Substitutions in an antibody Fv against a CRP-like cAMP-binding protein

The target is a CRP-like cAMP-binding protein from Gammaproteobacteria: MTQRTLSDGEALFRIQEASNELYQVVSGKIKCNIYSQDGTEVVIGTLLSGETFGEQGLIDELPRATNTYSVGDSVVNVLSKRHFFRLNHKHPEINTQLLIMFSHRMRVAFEVNTDNLTLPLHQRLARCIYRIVLNQSSKMAQNNELEITISHADLARMVGVSRQSVSKELKQMEREKLICIQYGKIVINNMDALSKAYHDAN

The starting Fv, numbered sequentially along VH and along VL, is: VH: DVKLQESGGGSVKLGGSLKLSCVVSGFDDDVYLTSWVRQTPEKRLELVAVIDDSGNTKYYPDNVKGRFTISRDNAENTLYLQMSSLKSEDTALYYCARRLIFLFYMPYWGQGTSVTVSS VL: DIQLTQSPASLAVSLGQRATISCRASQSLNHSPRIYLHWYQHKPGQPPKLLIKYVSTLQSGVPARFSGSGSGTDFTLNIHPVEEEDTATYYCQHSEYMPATFGGGTKLEIK

Backbone model:
């Protein structure tokens, strides 16, 4: 593995580029997004220290499905396509783990699509925050805090509404004692209540 | 097959320091997380440090953070655990253990090296 | 941190009988695409040995008399039929969150 340093706003790869490598975040934050024809940004997700990404196009041999950009300064480890396939061939169980991971991502995608079609903003936002908290429990990262580092603007881009609408809903969630809003982050005060809000929408 | 051999254990007084080594044999191109795991006299197993193959991602639980440092020398295929400010609760049998980065269990363990901290 | 509580702390079982070891997690382990709970066997003078991964999947080379089950907070290791070489301490372990933690261990003795 090699390392690559990224400056704020620097792209790691863009949609439609050839898929030749996968990456792991060492430090900083990586944002995954897509731009619509009118230039509207949709944030697919963010990646923190220890998280791995970019493997999809290595597996299916298709171009990059999203753009990726550094938020602030970031460092990533780089694993070549050739090295990834050698690992995968030597350890067939990696294929099983990847299939399970992709099956889970597909289920999440179904949930998000259903949320967007059926739920009011309050519930969509609560479920979005819940998914971010679960995802931050990376098995490789030293992060065991019940908090997320994400801007209100990026949350808005994830749920498809204005930043002002997200800020209003977050204040309501704070009044309900589900969260505590801090500069640049959201602290989870009541994980059980947040989990219940997530499961009750089904 | 990957083999792990720990060394550097011994007796040391309270507040002392000790450096453990883990030599990895059986070259391969796999990507690992490598851990130090200790077994206390009460037979409890505890994770005490983790490092990835790049050496850039490290983890320490709170009870050893600031006192233990994990490092690696890839030229010598060796990992190290530098222990300082040793306490009686650090008395244990120390294992080196590995897992593949994509798989979440630890199939590879060394034989262990014993550390005794005495007053 | 997720705490794992094993019971019993020790048990003695006759040859050919069933041994059952429980592992309880302080919070549910159903948050990931699969459950990251594993079982290890530790015999004195040997390194720990992986028996079961992801709750119920046998590691290569492990006899079929070992089995695992469970979900949520409650997990079980079964050994049936128990053989003499099964004298060991057994540990559950999660890798759901950092730090990965182990259960307190269950010592199995053959009568």
């Amino acid at each position: 593995m090699t390392q690559r340093t990224l400056s704020d706003g620097e792209a790691l790869f863009r949609i439609q580029e050839a898929s030749n490598e996968l990456y792991q975040v060492v430090s900083g934050k990586i944002k995954c997004n897509i731009y619509s024809q009118d230039g509207t940004e949709v944030v697919i997700g963010t990646l923190l220290s220890g998280e791995t990404f970019g493997e999809q196009g290595l597996i299916d041999e298709l171009p990059r499905a999203t753009n990726t950009y550094s938020v602030g300064d970031s460092v990533v480890n780089v694993l070549s396509k050739r090295h990834f396939f050698r690992l995968n061939h030597k350890h067939p169980e990696i294929n099983t783990q990847l299939l399970i991971m992709f099956s889970h991502r597909m289920r999440v995608a179904f949930e998000v699509n259903t949320d967007n079609l059926t739920l009011p903003l309050h519930q969509r936002l609560a479920r979005c925050i819940y998914r971010i908290v679960l995802n931050q429990s990376s098995k490789m990262a030293q992060n065991n805090e019940l908090e997320i580092t994400i801007s209100h603007a990026d949350l808005a881009r994830m749920v498809g509404v204005s930043r002002q609408s997200v800020s209003k809903e977050l204040k309501q969630m704070e009044r309900e004692k589900l969260i505590c809003i801090q500069y640049g982050k959201i602290v989870i005060n009541n994980m059980d209540a947040l989990s219940k809000a997530y499961h009750d929408a089904n | 097959d990957v083999k792990l051999q720990e060394s550097g254990g011994g007796s040391v007084k309270l507040g002392g320091s000790l450096k453990l080594s883990c030599v990895v044999s059986g070259f391969d191109d796999d990507v690992y997380l490598t851990s130090w795991v200790r077994q206390t006299p009460e037979k409890r197993l505890e994770l005490v440090a983790v490092i990835d193959d790049s050496g850039n991602t490290k983890y320490y639980p709170d009870n050893v953070k600031g006192r233990f440092t994990i490092s690696r020398d890839n030229a010598e295929n060796t990992l190290y655990l530098q222990m300082s400010s040793l306490k009686s609760e650090d008395t244990a049998l120390y294992y080196c253990a590995r897992r593949l980065i994509f798989l979440f269990y630890m199939p590879y363990w060394g034989q262990g090296t014993s550390v005794t901290v005495s007053s | 941190d997720i705490q794992l509580t094993q019971s019993p702390a020790s048990l003695a079982v006759s040859l050919g009988q069933r041994a059952t070891i429980s592992c309880r997690a302080s919070q549910s382990l159903n948050h990931s695409p699969r459950i990251y709970l594993h079982w290890y066997q530790h015999k004195p003078g040997q390194p720990p040995k992986l028996l079961i991964k992801y709750v119920s999947t046998l590691q290569s080379g492990v006899p079929a008399r070992f089995s695992g089950s469970g979900s949520g907070t409650d997990f079980t290791l079964n050994i049936h039929p128990v053989e003499e070489e099964d004298t060991a301490t057994y540990y559950c372990q999660h890798s759901e969150y950092m730090p990965a933690t182990f259960g307190g261990g269950t010592k199995l003795e053959i009568k």

All structures and outcomes here are computed predictions, and none has been confirmed by experiment.

1. What happens with VH S54Q and VH F104Q, when S54 grazes target Q3 and F104 rests against target Q97? The mutant is predicted to be strongly deleterious, so the starting Fv remains the working design. No reliable pose emerges. Losing the aromatic ring is a plausible cause, although the two substitutions cannot be separated.

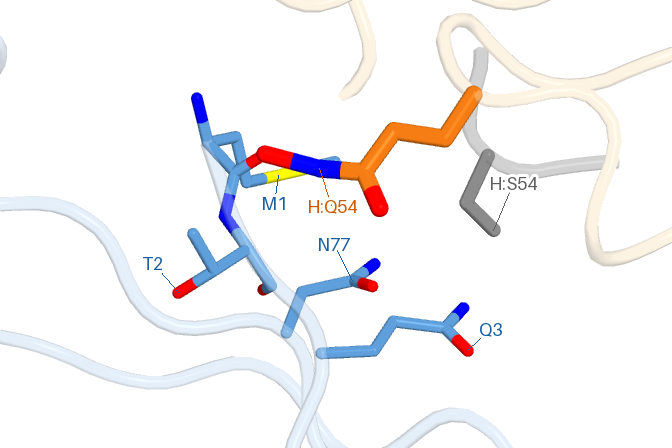
VH S54Q is shown near target M1, Q3 and N77, with the old side chain gray, the new one orange and target residues blue. Dashes in these pictures mark polar contacts in a single prediction; the text follows the consensus of the predictions, so the two can differ.

2. How do VH F104Y and VL Y97F fare, given that the old rings lie against target Q97 and S137, respectively? The pair is predicted to be neutral and is not kept. VH Y104 still meets Q97, while VL F97 sits on target S49 and G50. Both sites seem to tolerate a ring with or without a hydroxyl.

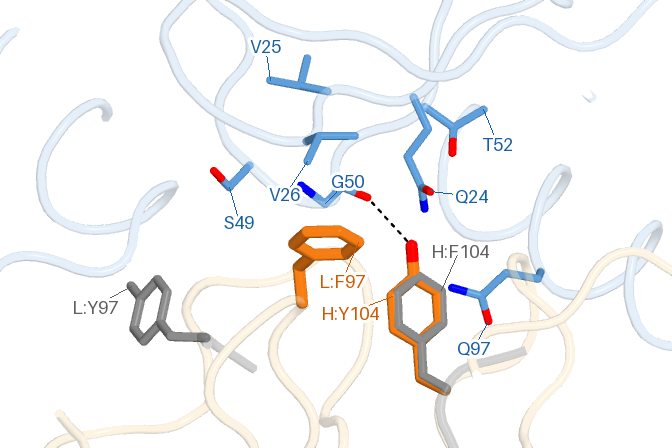
VL Y97F and VH F104Y appear near target S49, G50 and Q97, with the old binder laid onto the new pose.

3. VH D30 salt-bridges to target K90, hydrogen-bonds to H91 and touches L87; VH Y59 has no steady partner; and VH F102 nestles among target L22, T52, F84 and I94. What follows from VH D30S, Y59W and F102L? A large predicted loss rules the mutant out. It cannot be placed with confidence, perhaps because a charge pair and some hydrophobic bulk disappear together.

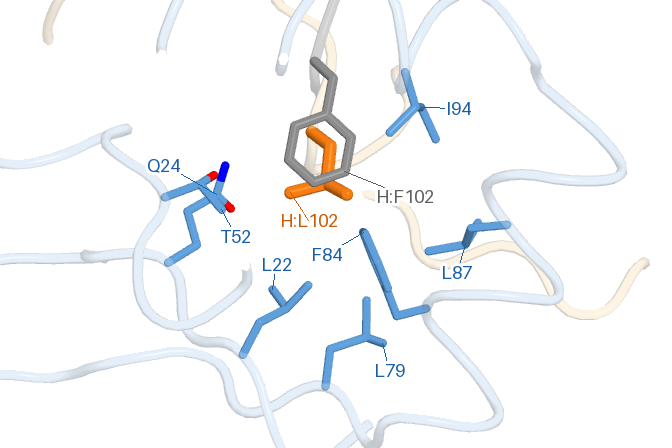
VH F102L is shown among target L22, T52, F84 and I94.

4. VL P33 leans on target I100 and H104, and VL Y97 on target S137. What do VL P33Y and Y97F do together? This mutant comes out far ahead in the prediction and becomes the working design. The pose shifts: Y33 hydrogen-bonds to target E51 and lies against M101 and H104, while F97 covers target Q24, V26 and G50. Since Y97F brings no gain in mutant 2, the reach and hydroxyl of Y33 probably matter, though the two rings may cooperate.

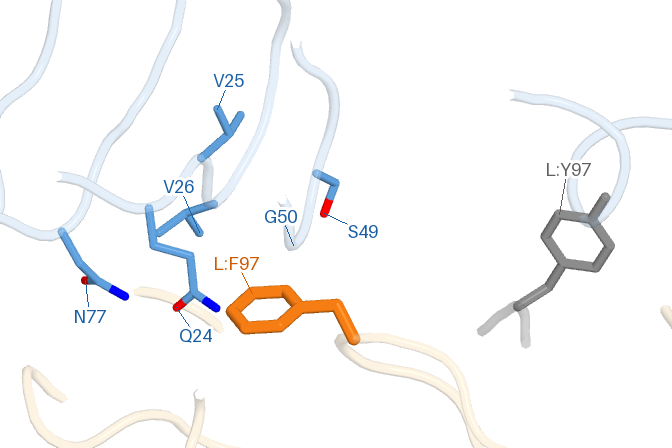
VL Y97F appears near target Q24, V26 and G50, with the old binder laid onto the new pose.

5. With VH L100 against target H91 and VL F97 on target Q24, V26 and G50, what is the effect of VH L100D and VL F97L? They are expected to hurt badly and are dropped. The pose becomes uncertain. Aspartate may be costly to bury where leucine sits, and leucine may cover the target's strand less well than a flat ring.

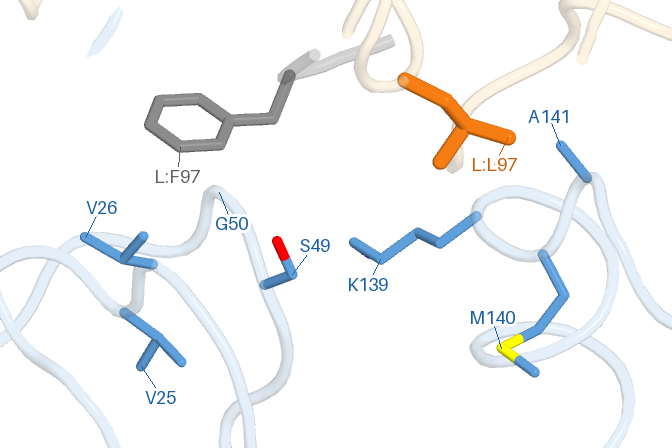
VL F97L is shown with target V26, S49, G50 and K139.

6. VH D29 makes a backbone hydrogen bond to target H83 and a salt bridge to R86, while VH T57 hydrogen-bonds to target Q3 and touches V26. How do VH D29M and T57M compare? The mutant is far inferior by the score and is set aside. The methionines still touch R86 and V26, and the backbone bond survives, but the salt bridge and the Q3 bond vanish. Nonpolar contact apparently cannot replace them, even with extra packing by VH F102.

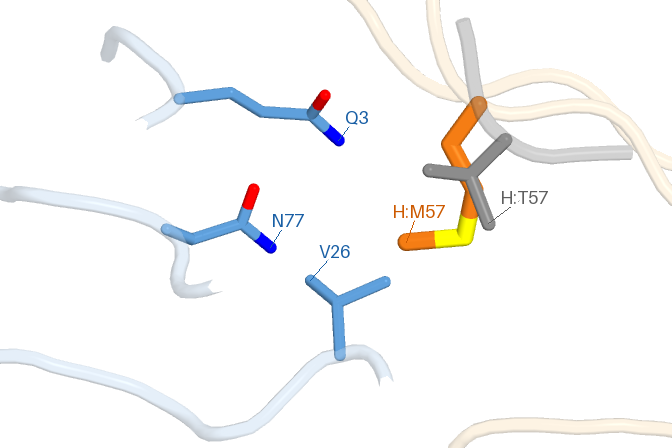
VH T57M is shown beside target Q3, V26 and N77.

7. What comes of VH L100G and L103I, where L100 contacts target H91 and L103 contacts target E93 and I94? The pair falls far behind in the prediction, leaving the working design unchanged. No dependable pose is found. Glycine removes a side chain and isoleucine branches nearer the backbone, so either could unsettle CDR-H3.

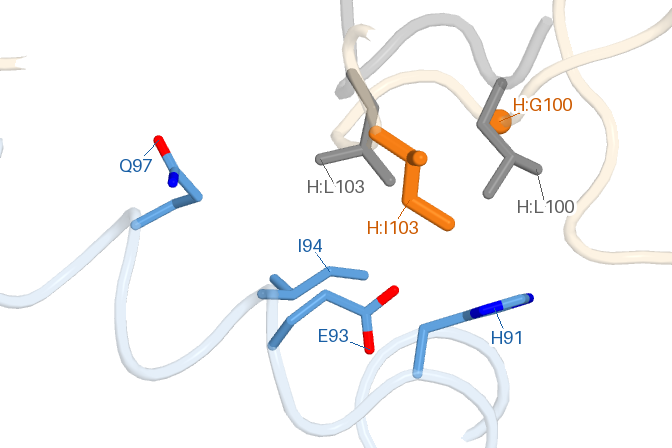
VH L103I and L100G are shown with target H91, E93 and I94.

8. VH D30 engages target L87, K90 and H91; VH Y105 touches and hydrogen-bonds to target E93; and VL S32 meets target H104 through packing and a backbone hydrogen bond. What if VH D30T, VH Y105N and VL S32P are combined? The predicted loss is large, and none is kept. Without a trustworthy pose the cause is unclear, but threonine lacks the charge, asparagine lacks tyrosine's reach, and proline constrains the backbone.

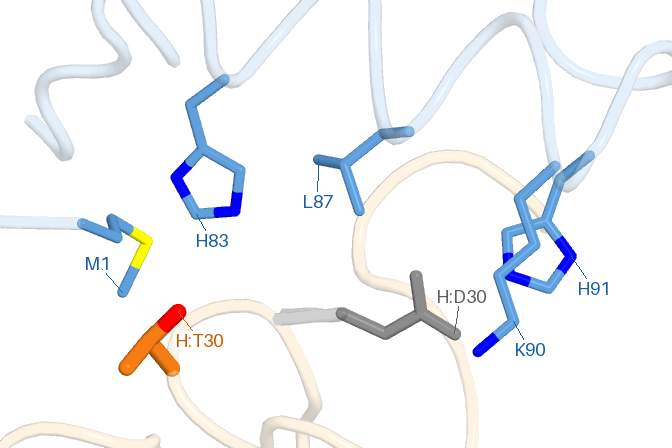
VH D30T appears near target L87, K90 and H91, with the mutant laid onto the earlier design's pose.

9. VH I101 lies on target Q24 and forms a backbone hydrogen bond to it, whereas VH F104 now only brushes target G50 and Q97. How do VH I101N and F104S perform? They are predicted to be highly deleterious and are discarded. The complex has no convincing arrangement, which suggests that CDR-H3 needs nonpolar bulk at one or both sites.

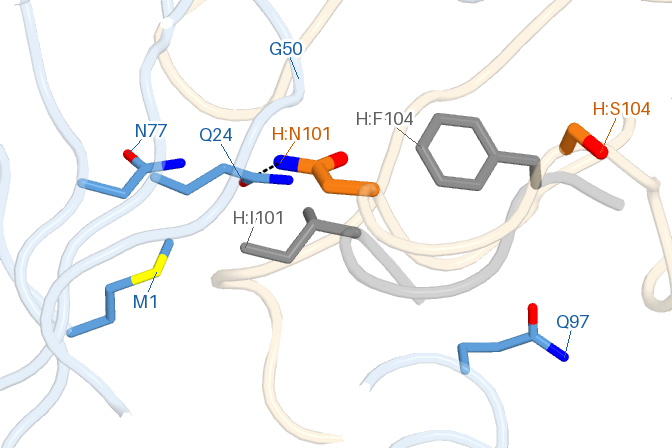
VH I101N and F104S are shown with target Q24, G50 and Q97.

10. What results from VL Y33P and S95N, when Y33 engages target E51, M101 and H104 and S95 has no stable contact? The mutant is inferior by the score, so Y33 and S95 stay. Proline returns to target I100 and H104 without the E51 bond, and the pose shifts, costing VH I101 and VL S32 their backbone hydrogen bonds. N95 also finds no partner, making the lost tyrosine the likelier cause.

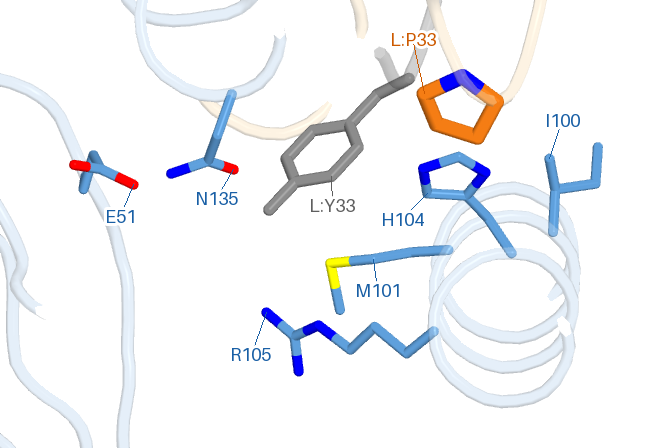
VL Y33P is shown near target E51, I100, M101 and H104.

11. VL H31 skims target N135, and VL F97 covers target Q24, V26 and G50. Where do VL H31K and F97Y lead? They come out behind in the prediction and are not adopted. K31 makes only glancing contacts, Y97 moves to target S137 and S138, and VL S32 loses its hold on target H104. The added hydroxyl may suit the patch around V26 poorly.

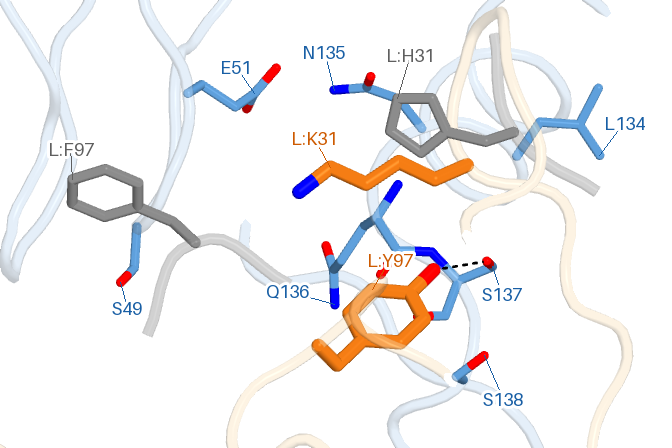
VL F97Y and H31K appear near target N135, S137 and S138, with the old binder laid onto the new pose.

12. VH D28 and D30 both pair with target K90, D30 also meets L87 and H91, and VL Y36 hydrogen-bonds to target Q97. What do VH D28I, VH D30G and VL Y36Q bring? They are expected to hurt greatly, and the working design stands. Both salt bridges go, as do the hydrogen bonds from VL Y36 and R34 to Q97. Removing the acids beside a lysine probably accounts for part of the loss.

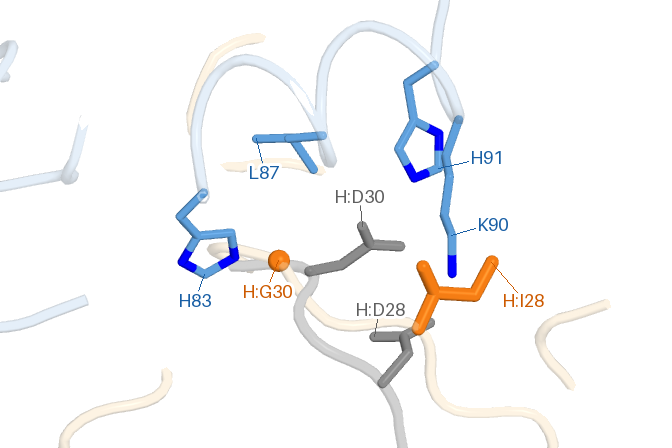
VH D30G and D28I are shown with target H83, L87, K90 and H91.

13. VH V31 rests on target M1, VH F104 brushes target G50 and Q97, and VL H31 skims target N135. How does a mutant with VH V31A, VH F104W and VL H31K do? It is superior by the score, and all three enter the working design. W104 settles on G50, while A31 and K31 touch the target lightly. VH D29 gains packing on target H83 and L87 as VH D30 loses it on L87 and K90. The broader ring may suit the surface at glycine, and alanine may let CDR-H1 resettle, but neither effect is isolated.

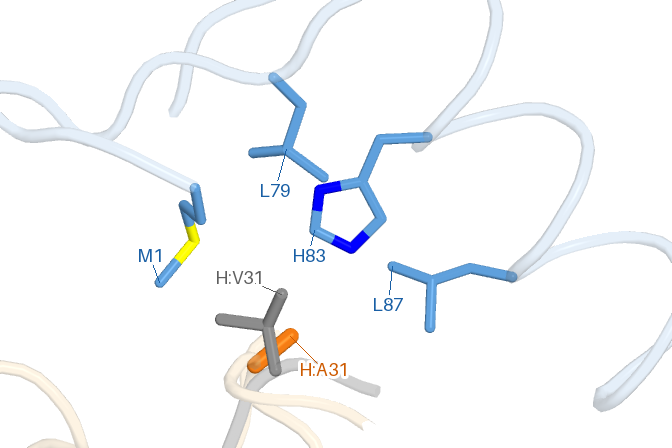
VH V31A is shown near target M1, L79, H83 and L87.

14. VH D28 pairs with target K90, VL Y36 now hardly reaches target Q97, and VL A100 has no lasting contact. What is the effect of VH D28E, VL Y36F and VL A100L? The result is a large predicted loss, and the mutant is dropped. E28 keeps the salt bridge, neither VL residue holds the target, and VH D29 and F102 lose some packing. These modest changes do not explain the size of the loss.

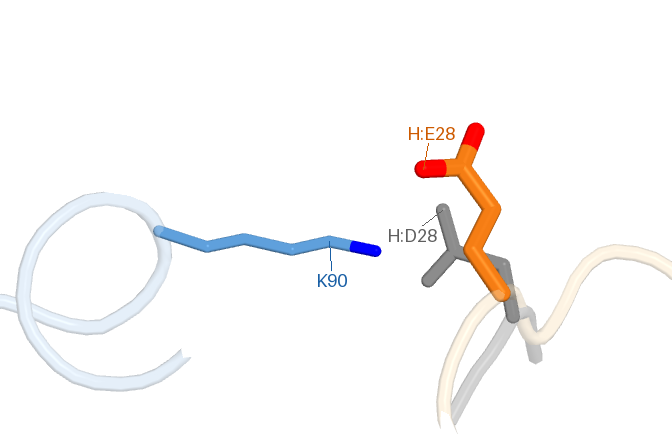
VH D28E is shown beside target K90.

15. What about VH D52N and M106L, given that D52 hydrogen-bonds to target Q3 and M106 has no steady target contact? The mutant comes out about level in the prediction and is not carried forward. N52 only grazes Q3, but VH N56 gains a hydrogen bond to it, which may compensate.

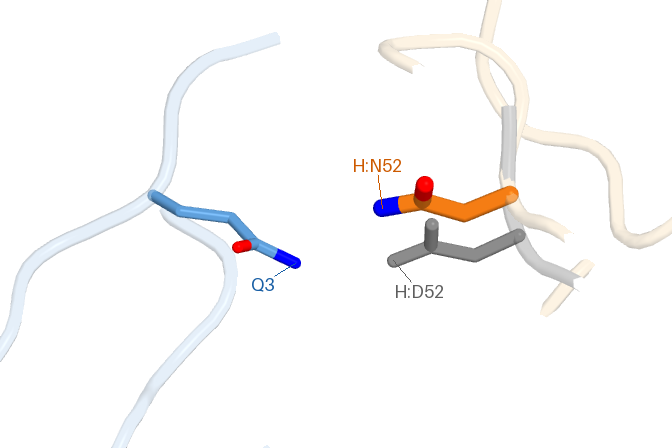
VH D52N is shown beside target Q3.

16. VH D29 engages target H83, R86 and L87; VL S32 lightly touches target H104 and L134; and VL Y54 skims target E93 and Q97. How do VH D29S, VL S32N and VL Y54F fare? They are predicted to be deleterious and are not kept. N32 hydrogen-bonds to target N135 and F54 lies against Q97, but S29 loses the R86 salt bridge and the H83 bond, and CDR-H3 sheds some packing. These losses seem to outweigh the new contacts.

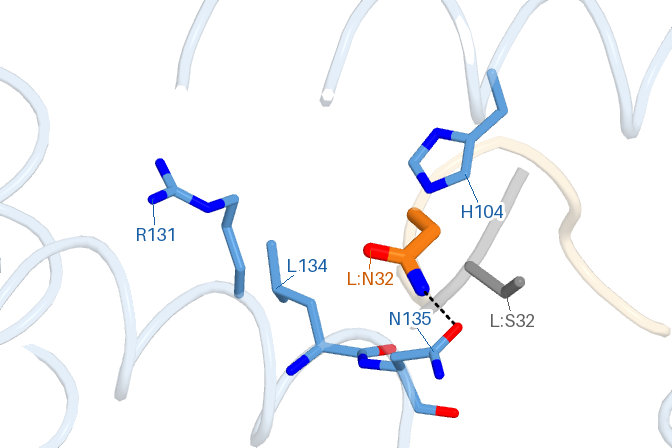
VL S32N is shown near target H104, L134 and N135.

The best design overall is mutant 13, which comes out far ahead of the start in the prediction and carries VH V31A and F104W with VL H31K, P33Y and Y97F: VH: DVKLQESGGGSVKLGGSLKLSCVVSGFDDDAYLTSWVRQTPEKRLELVAVIDDSGNTKYYPDNVKGRFTISRDNAENTLYLQMSSLKSEDTALYYCARRLIFLWYMPYWGQGTSVTVSS VL: DIQLTQSPASLAVSLGQRATISCRASQSLNKSYRIYLHWYQHKPGQPPKLLIKYVSTLQSGVPARFSGSGSGTDFTLNIHPVEEEDTATYYCQHSEFMPATFGGGTKLEIK

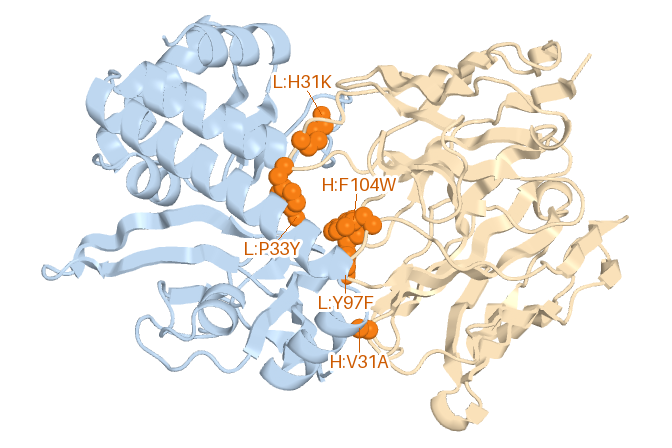
The whole final complex is shown with the target pale blue, the binder pale orange and the side chains that differ from the start as orange spheres.

The predictions favor a hydrophobic CDR-H3 at the center of the interface: VH L100 on target H91, VH I101 on target M1 and Q24, VH F102 among target L22, L79, L87 and I94, and VH L103 on target E93 and I94. They also favor aromatic rings nearby, with VH W104 over target G50, VL Y33 along target I100, M101 and H104, and VL F97 on the patch around target V26.

Around this core, the favored side chains match the target's charges and polar groups. Acids at VH 28 and 29 pair with target K90 and R86, and VH D30 bonds to the backbone of target M1. VH D52 and T57 hydrogen-bond to target Q3, VH Y105 and VL K53 hold target E93, and VL R34 bonds to target Q97.

The predictions argue against removing the CDR-H1 acids, putting small or polar residues into the hydrophobic stretch of CDR-H3, or reverting to VL P33 or Y97. Because every mutant combines substitutions, these patterns are better supported than the role of any single residue.